# Substitutions in a nanobody against carbon monoxide dehydrogenase subunit G

The target is carbon monoxide dehydrogenase subunit G: MNLESPKVAVDKSAEDTFNFLSDVKNFEKLMPENISKFEVLDTDKFLFALKGMPEIVLKKKEATPNSKIVLGAAGGKLDFSLTADITEIEPNKSEVKLNFSGEFNAMMAMMIKGPINKFLETLATNMPASV

The starting nanobody, numbered sequentially along its chain: QWQLVESGGGLVQAGGSLRLSCTASGFTSRLLAMGWYRQTAGNEREWVAFITYGGKTKYADSVKGRFTISRDNAKNTVYLQMNSLKPEDTAVYYCAVIADLSLGEIHWGQGTPVTVSS

Predicted complex (target, then binder):
């Protein structure tokens, strides 16, 4: 299963955008209004919950400076990743696209597709104002 | 210790109806989705229908319009009303549940046989 956000332009360099997304605390600023819980667990790990949805723990898995950050599901039975791809357009302007990727049984995939698409859209569209 | 108890299977003539039920107990978290799979000899389990905690339903194309899924959240029970049954619906029907604390895992019932005779 593979889902993408829209591409969004940010009025910051790729380096500044990368540094923003590299600090897991900053993901709170990107969350949708229906968030019921957000908690930083470690320098590389945070927990969040959307109203009516299970708690999710994300951990930084890898990063390519100024171009890519990968967060993965941590400690659960789910195996998925959230990737931010950053492209420098101009010295003080960058573009970000989010990708959600994971393997799910048919019942789970059909249940989560809509909510995950909306979540990716919200994270991406909140970035220009937050970075 | 969780348990899934299925009932309502059996033998029915083509064009007939059956109602399957499955009651879940011993789960320590919310049941996000409940549903049904079926299996014929020599084949993989085939998804039939599911219903979410909030009542959203989905059906396999082969049963759409003939089968209706519902759930009673107070009883943690899911029902499958099977109408206009065909010989092709003959299978072992399995209750399937996804719980909050065990996401990514389907919890299976023991299965209830359904035979549709021509």
């Amino acid at each position: 299963m593979n889902l993408e956000s829209p591409k969004v332009a940010v009025d910051k360099s790729a380096e500044d955008t990368f540094n923003f997304l590299s600090d897991v605390k900053n993901f709170e600023k990107l969350m949708p209004e229906n968030i019921s819980k957000f908690e930083v667990l470690d320098t590389d790990k945070f927990l969040f919950a959307l109203k009516g949805m299970p708690e999710i723990v994300l951990k930084k898995k890898e990063a390519t400076p100024n171009s890519k950050i990968v967060l993965g599901a941590a400690g659960g039975k789910l195996d998925f990743s959230l990737t931010a791809d950053i492209t420098e357009i101009e010295p003080n302007k960058s573009e970000v696209k989010l990708n959600f990727s994971g393997e799910f049984n048919a019942m789970m995939a059909m249940m989560i597709k809509g909510p995950i698409n909306k979540f990716l859209e919200t994270l991406a569209t909140n970035m220009p104002a937050s970075v | 210790q969780w348990q899934l108890v299925e009932s309502g299977g059996g033998l029915v003539q083509a064009g007939g109806s059956l109602r399957l039920s499955c009651t879940a107990s011993g789960f320590t978290s919310r049941l996000l989705a409940m549903g049904w799979y079926r299996q014929t000899a020599g084949n993989e389990r085939e998804w039939v229908a599911f219903i979410t905690y909030g009542g959203k339903t989905k059906y396999a194309d082969s049963v759409k319009g003939r089968f209706t899924i519902s759930r009673d959240n107070a009883k943690n029970t899911v029902y499958l009303q099977m109408n206009s049954l065909k010989p092709e619906d003959t299978a072992v029907y399995y209750c399937a549940v996804i719980a909050d604390l065990s996401l990514g895992e389907i919890h299976w019932g023991q299965g209830t046989p359904v035979t549709v005779s021509s």

All structures and outcomes here are computed predictions, and none has been tested in the laboratory.

## 1. D100P

The starting nanobody is the first template, the design against which a candidate is judged. Its D100, in CDR3, only grazes target P54. Proline here is predicted to be deleterious and is not kept. The candidate cannot be placed reliably on the target, so its contacts are unknown. Proline may restrict the loop's shape, or the aspartate itself may be missed.

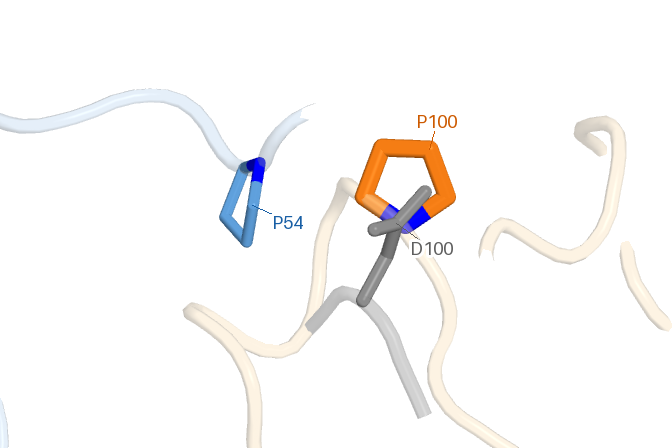
D100P near target P54, with the old side chain in gray, the new one in orange and the target in blue. Throughout, dashed lines are the polar contacts of just the one model drawn; the text follows the consensus of the predictions, so the two can differ.

## 2. I98L

Binder I98, also in CDR3, rests against the helical target residues M107 and M108. Its isomer leucine scores level with it, and the template stands.

L98 touches the same methionines, but the binder shifts. Binder W47 gains target A106, L101 gains M108, and the G104 backbone hydrogen-bonds to N105. Meanwhile binder L32 leaves target P54 and M111, and L103 leaves P54. These gains and losses plausibly cancel.

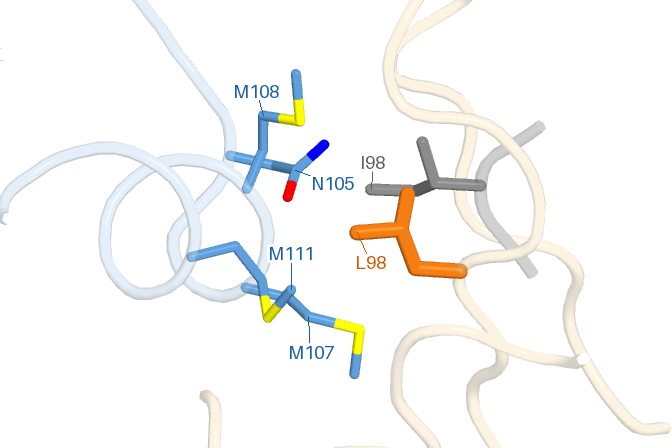
I98L with target N105, M107, M108 and M111.

## 3. A33I

Binder A33, in CDR1, lies just within reach of target M107 and M111. Enlarging it to isoleucine is predicted to be neutral, so alanine stays. The modelled placement is too uncertain to show whether the added bulk meets either methionine.

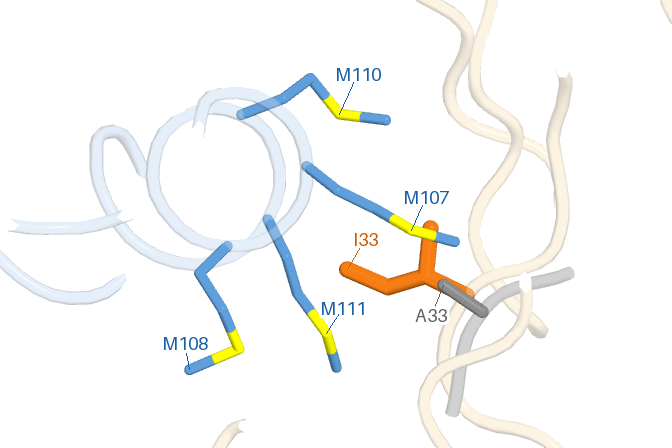
A33I with target M107, M108, M110 and M111.

## 4. A96I/I106N

Two CDR3 residues change together: A96, which brushes target M107, and I106, which lies against target N105. The candidate is inferior by the score and is dropped. No dependable structure emerges. Crowding at 96 or the loss of nonpolar surface at 106 could be responsible, but the pair does not separate them.

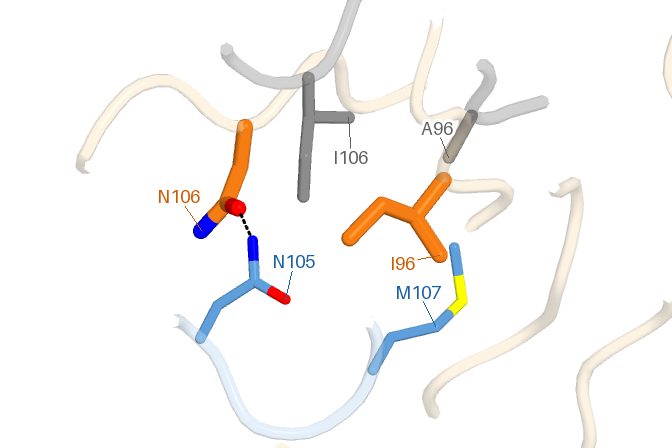
A96I/I106N near target N105 and M107.

## 5. F50V/K58Q

In CDR2, binder F50 covers target M107 and M110, while K58 makes only glancing contact with M110. Substituting valine and glutamine is predicted to leave binding about unchanged, and neither is adopted.

V50 retains both methionines, and Q58 settles against M110. As the binder shifts, its W47 trades target M110 for A106, T52 trades M111 for M110, I98 gains M111, and L32 loses P54. An aromatic ring at 50 seems dispensable, at least alongside Q58.

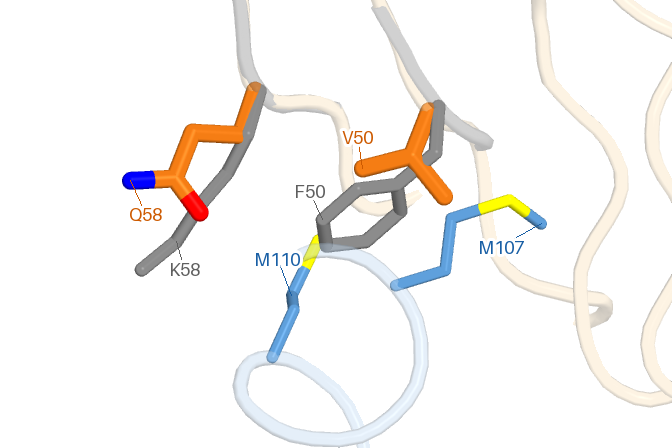
F50V/K58Q with target M107 and M110, the old binder superimposed on the new pose.

## 6. V97A/L103G

This candidate trims two CDR3 side chains. V97 has marginal contact with target M107, whereas L103 lies against target P54, L78 and M108. The pair scores about the same as the template, which is retained. The new contacts are uncertain, but tolerance of glycine suggests that L103 contributes less than its contacts imply, unless V97A compensates.

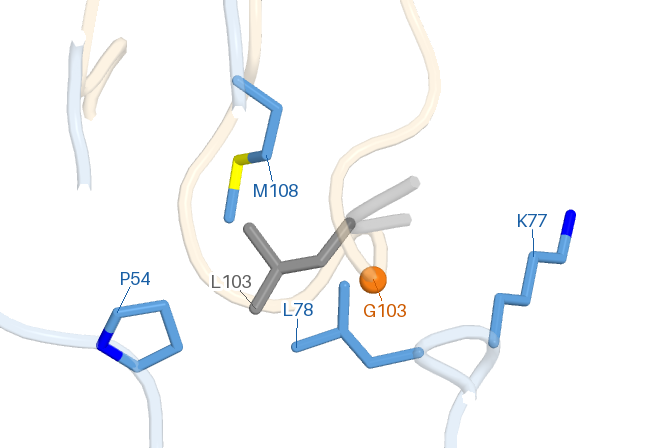
L103G with target P54, K77, L78 and M108.

## 7. V97K/I106V

Binder V97, at the fringe of target M107, becomes lysine, and I106, against target N105, shortens to valine. Together they are predicted to destabilize the complex, and both are discarded. With no trustworthy placement, a poorly accommodated charge at 97 and reduced packing at 106 both remain possible causes.

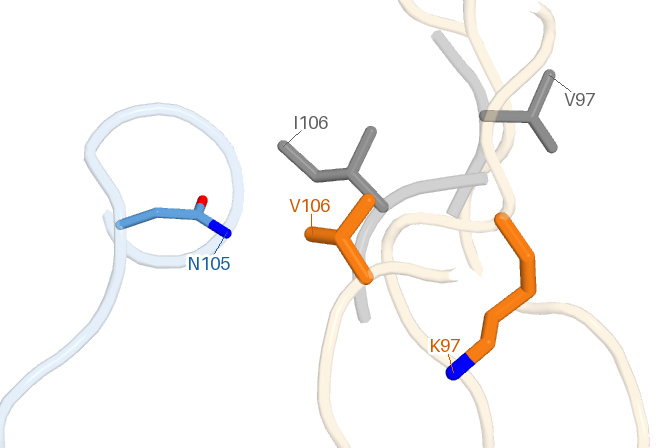
V97K/I106V with target N105.

## 8. R30G/D100W

Binder R30, in CDR1, hydrogen-bonds to the backbone of target G52, and D100 skims target P54. With glycine and tryptophan in their places, the candidate scores below the template and is set aside. Its position on the target is unresolved. Glycine cannot supply a side-chain hydrogen bond, and tryptophan may fit poorly where aspartate sat, so either could matter.

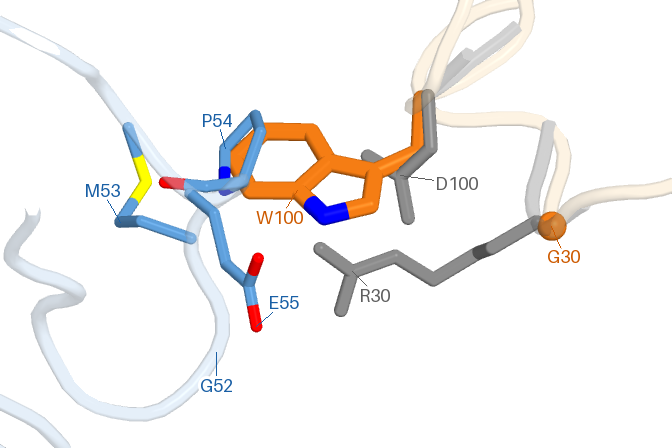
R30G/D100W overlaid on the template's pose, with target G52, M53, P54 and E55.

## 9. L103E/I106H

Glutamate replaces binder L103, which contacts target P54, L78 and M108, and histidine replaces I106 beside target N105. The substitutions are predicted to weaken binding and are not carried forward. The model offers no reliable contacts. A carboxylate among nonpolar neighbors could be costly to desolvate, although the histidine may equally be at fault.

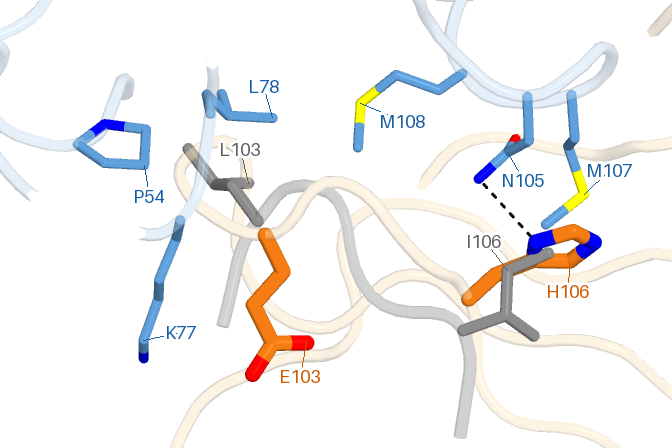
L103E/I106H with target P54, K77, L78, N105, M107 and M108.

## 10. F50M/I98D

Both binder positions touch target M107, with F50 also reaching M110 and I98 reaching M108. Methionine at 50 with aspartate at 98 is inferior by the score, leaving the template in place. The binding geometry is uncertain. A charge facing methionines is the likelier chemical problem, but neither substitution is tested alone.

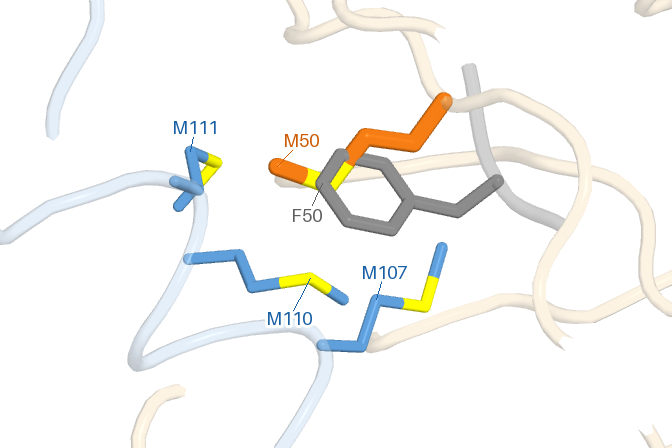
F50M with target M107, M110 and M111.

## 11. R30L

Here only binder R30 changes, exchanging the side chain that bonds to the target G52 backbone for leucine. The effect is predicted to be deleterious, so arginine remains. No new contacts can be assigned. Leucine, like glycine in candidate 8, has no side-chain donor, which suggests that this template benefits from the hydrogen bond.

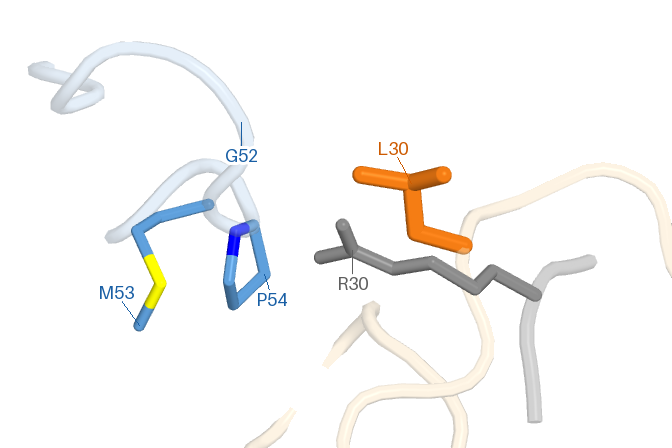
R30L near target G52, M53 and P54.

## 12. F50Y

Tyrosine adds a hydroxyl to binder F50, whose ring lies on target M107 and M110. This candidate scores below the template and is not kept. Its placement is unreliable, but one reading fits the tolerated valine too: the site accepts a smaller nonpolar group more readily than a longer one with a polar tip.

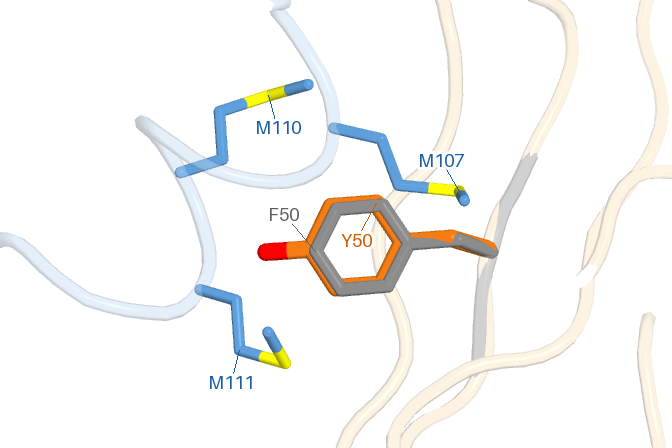
F50Y overlaid on the template's pose, with target M107, M110 and M111.

## 13. K56R

Binder K56, in CDR2, has no consistent contact with the target. Arginine is predicted to strengthen binding, and this candidate becomes the template.

R56 hydrogen-bonds to the backbone of target M111 and lies against M111 and P115. Since the charge is unchanged, the gain probably comes from the reach and shape of the guanidinium group, which offers several donors and a flat face for packing.

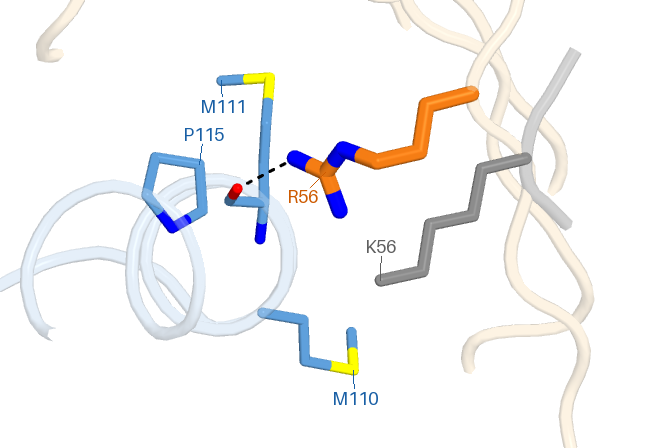
K56R with target M110, M111 and P115.

## 14. A33V

On the template carrying R56, valine replaces binder A33, which only lightly meets target M107 and M111. The substitution is predicted to destabilize the complex and is rejected. No dependable contacts explain this. Size alone is an unconvincing reason, because the larger isoleucine is neutral on the starting design.

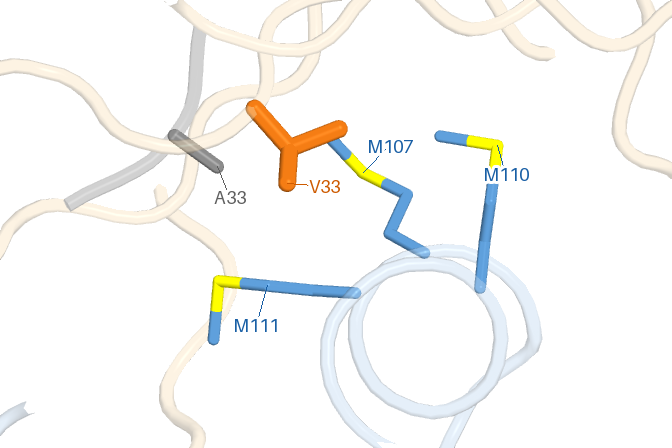
A33V with target M107, M110 and M111.

## 15. I98L

Binder I98, still against target M107 and M108, again becomes leucine, now in the presence of R56. The candidate is inferior by the score, and the template is unchanged. It cannot be positioned with confidence. The contrast with candidate 2 suggests that the effect of branching at 98 depends on the rest of the interface.

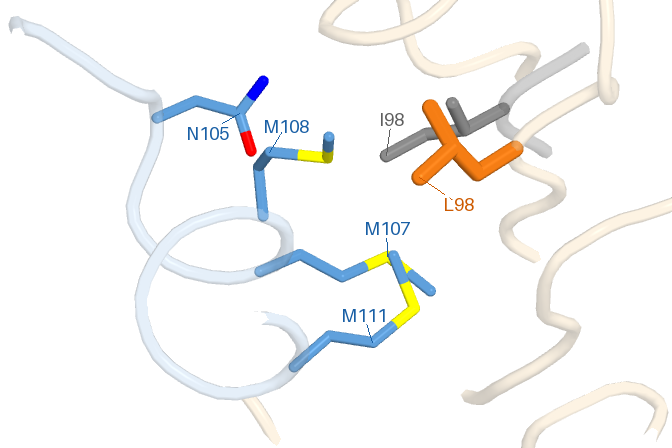
I98L beside target N105, M107, M108 and M111.

## 16. I98L/L103T

Leucine at 98 is now paired with threonine at 103. In the template, binder I98 contacts target M107 and M108, and L103 contacts P54, L78 and M108. The pair scores far above the template and replaces it.

L98 reaches target M111 as well as M107 and M108, while T103 gives up the leucine's partners for target K77. The binder shifts: W47 and F50 meet target A106, and R56 hydrogen-bonds to the M110 backbone. Binder L32 leaves target M111, and binder R30 and Y37 lose their hydrogen bonds to the backbones of G52 and M107, respectively.

Only L103T separates this candidate from candidate 15, so threonine makes the difference when L98 is present. Whether it would help alone is unknown. A smaller, more polar side chain may release CDR3 from the target's loops and let the binder sit better on the helix.

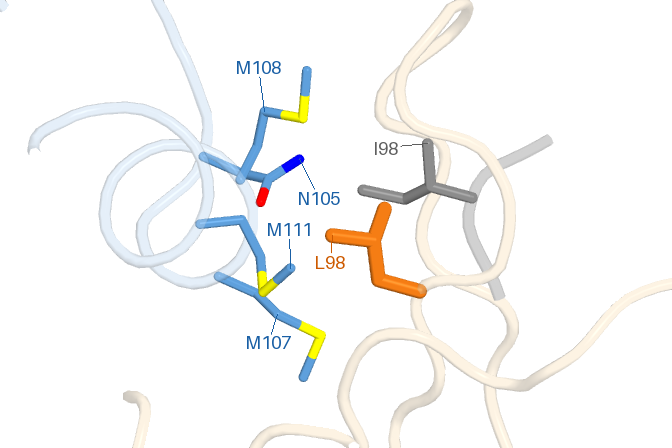
I98L among target N105, M107, M108 and M111.

## 17. A33V

In the template carrying R56, L98 and T103, binder A33 sits directly against target M107 and M111. Valine is predicted to be beneficial here and is kept.

V33 holds both contacts, while binder R56 adds packing against target M110 and A96 against M107. The same substitution is deleterious by the score in candidate 14, so the shifted binder has probably brought position 33 to where two extra methyl groups fit.

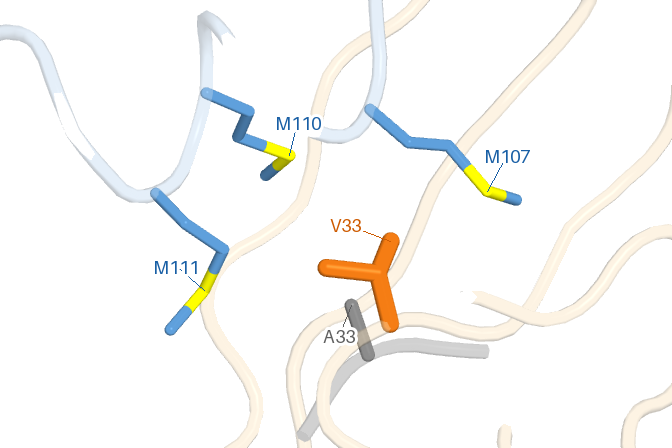
A33V beside target M107, M110 and M111.

## The best design and what the target favors

The best candidate carries A33V/K56R/I98L/L103T. It is far superior to the start by the score, and its interface is predicted with moderate confidence.

Its sequence: QWQLVESGGGLVQAGGSLRLSCTASGFTSRLLVMGWYRQTAGNEREWVAFITYGGRTKYADSVKGRFTISRDNAKNTVYLQMNSLKPEDTAVYYCAVLADLSTGEIHWGQGTPVTVSS

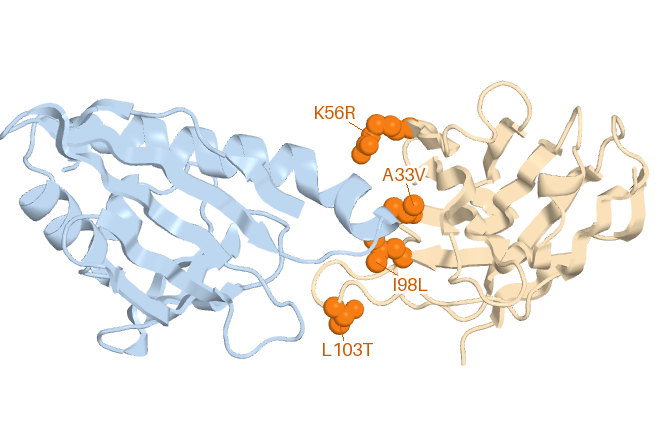
The final complex, with the target in pale blue, the binder in pale orange and the side chains that differ from the start as orange spheres.

The predictions favor nonpolar cover for the target's helical methionines, M107, M108, M110 and M111. Binder V33, F50, A96, L98 and L101 supply much of it, with T52 and K58 also against M110 and framework W47 against target A106. At binder position 56, arginine is preferred to lysine and hydrogen-bonds to the helix backbone.

CDR3 also meets the target's loops. Binder L101 and S102 contact P54, while I106 and the G104 backbone engage N105. At 103, threonine is favored over leucine alongside L98, although it is not among the final interface contacts.

The predictions disfavor tyrosine at 50, proline at 100 and, in the starting pose, leucine in place of R30. Charges at 97, 98 or 103 and replacements of I106 also warrant caution, though they appear only in paired substitutions. Small changes of shape at 33 and 98 are best judged on the current template, since their predicted effects can reverse as the rest of the binder changes.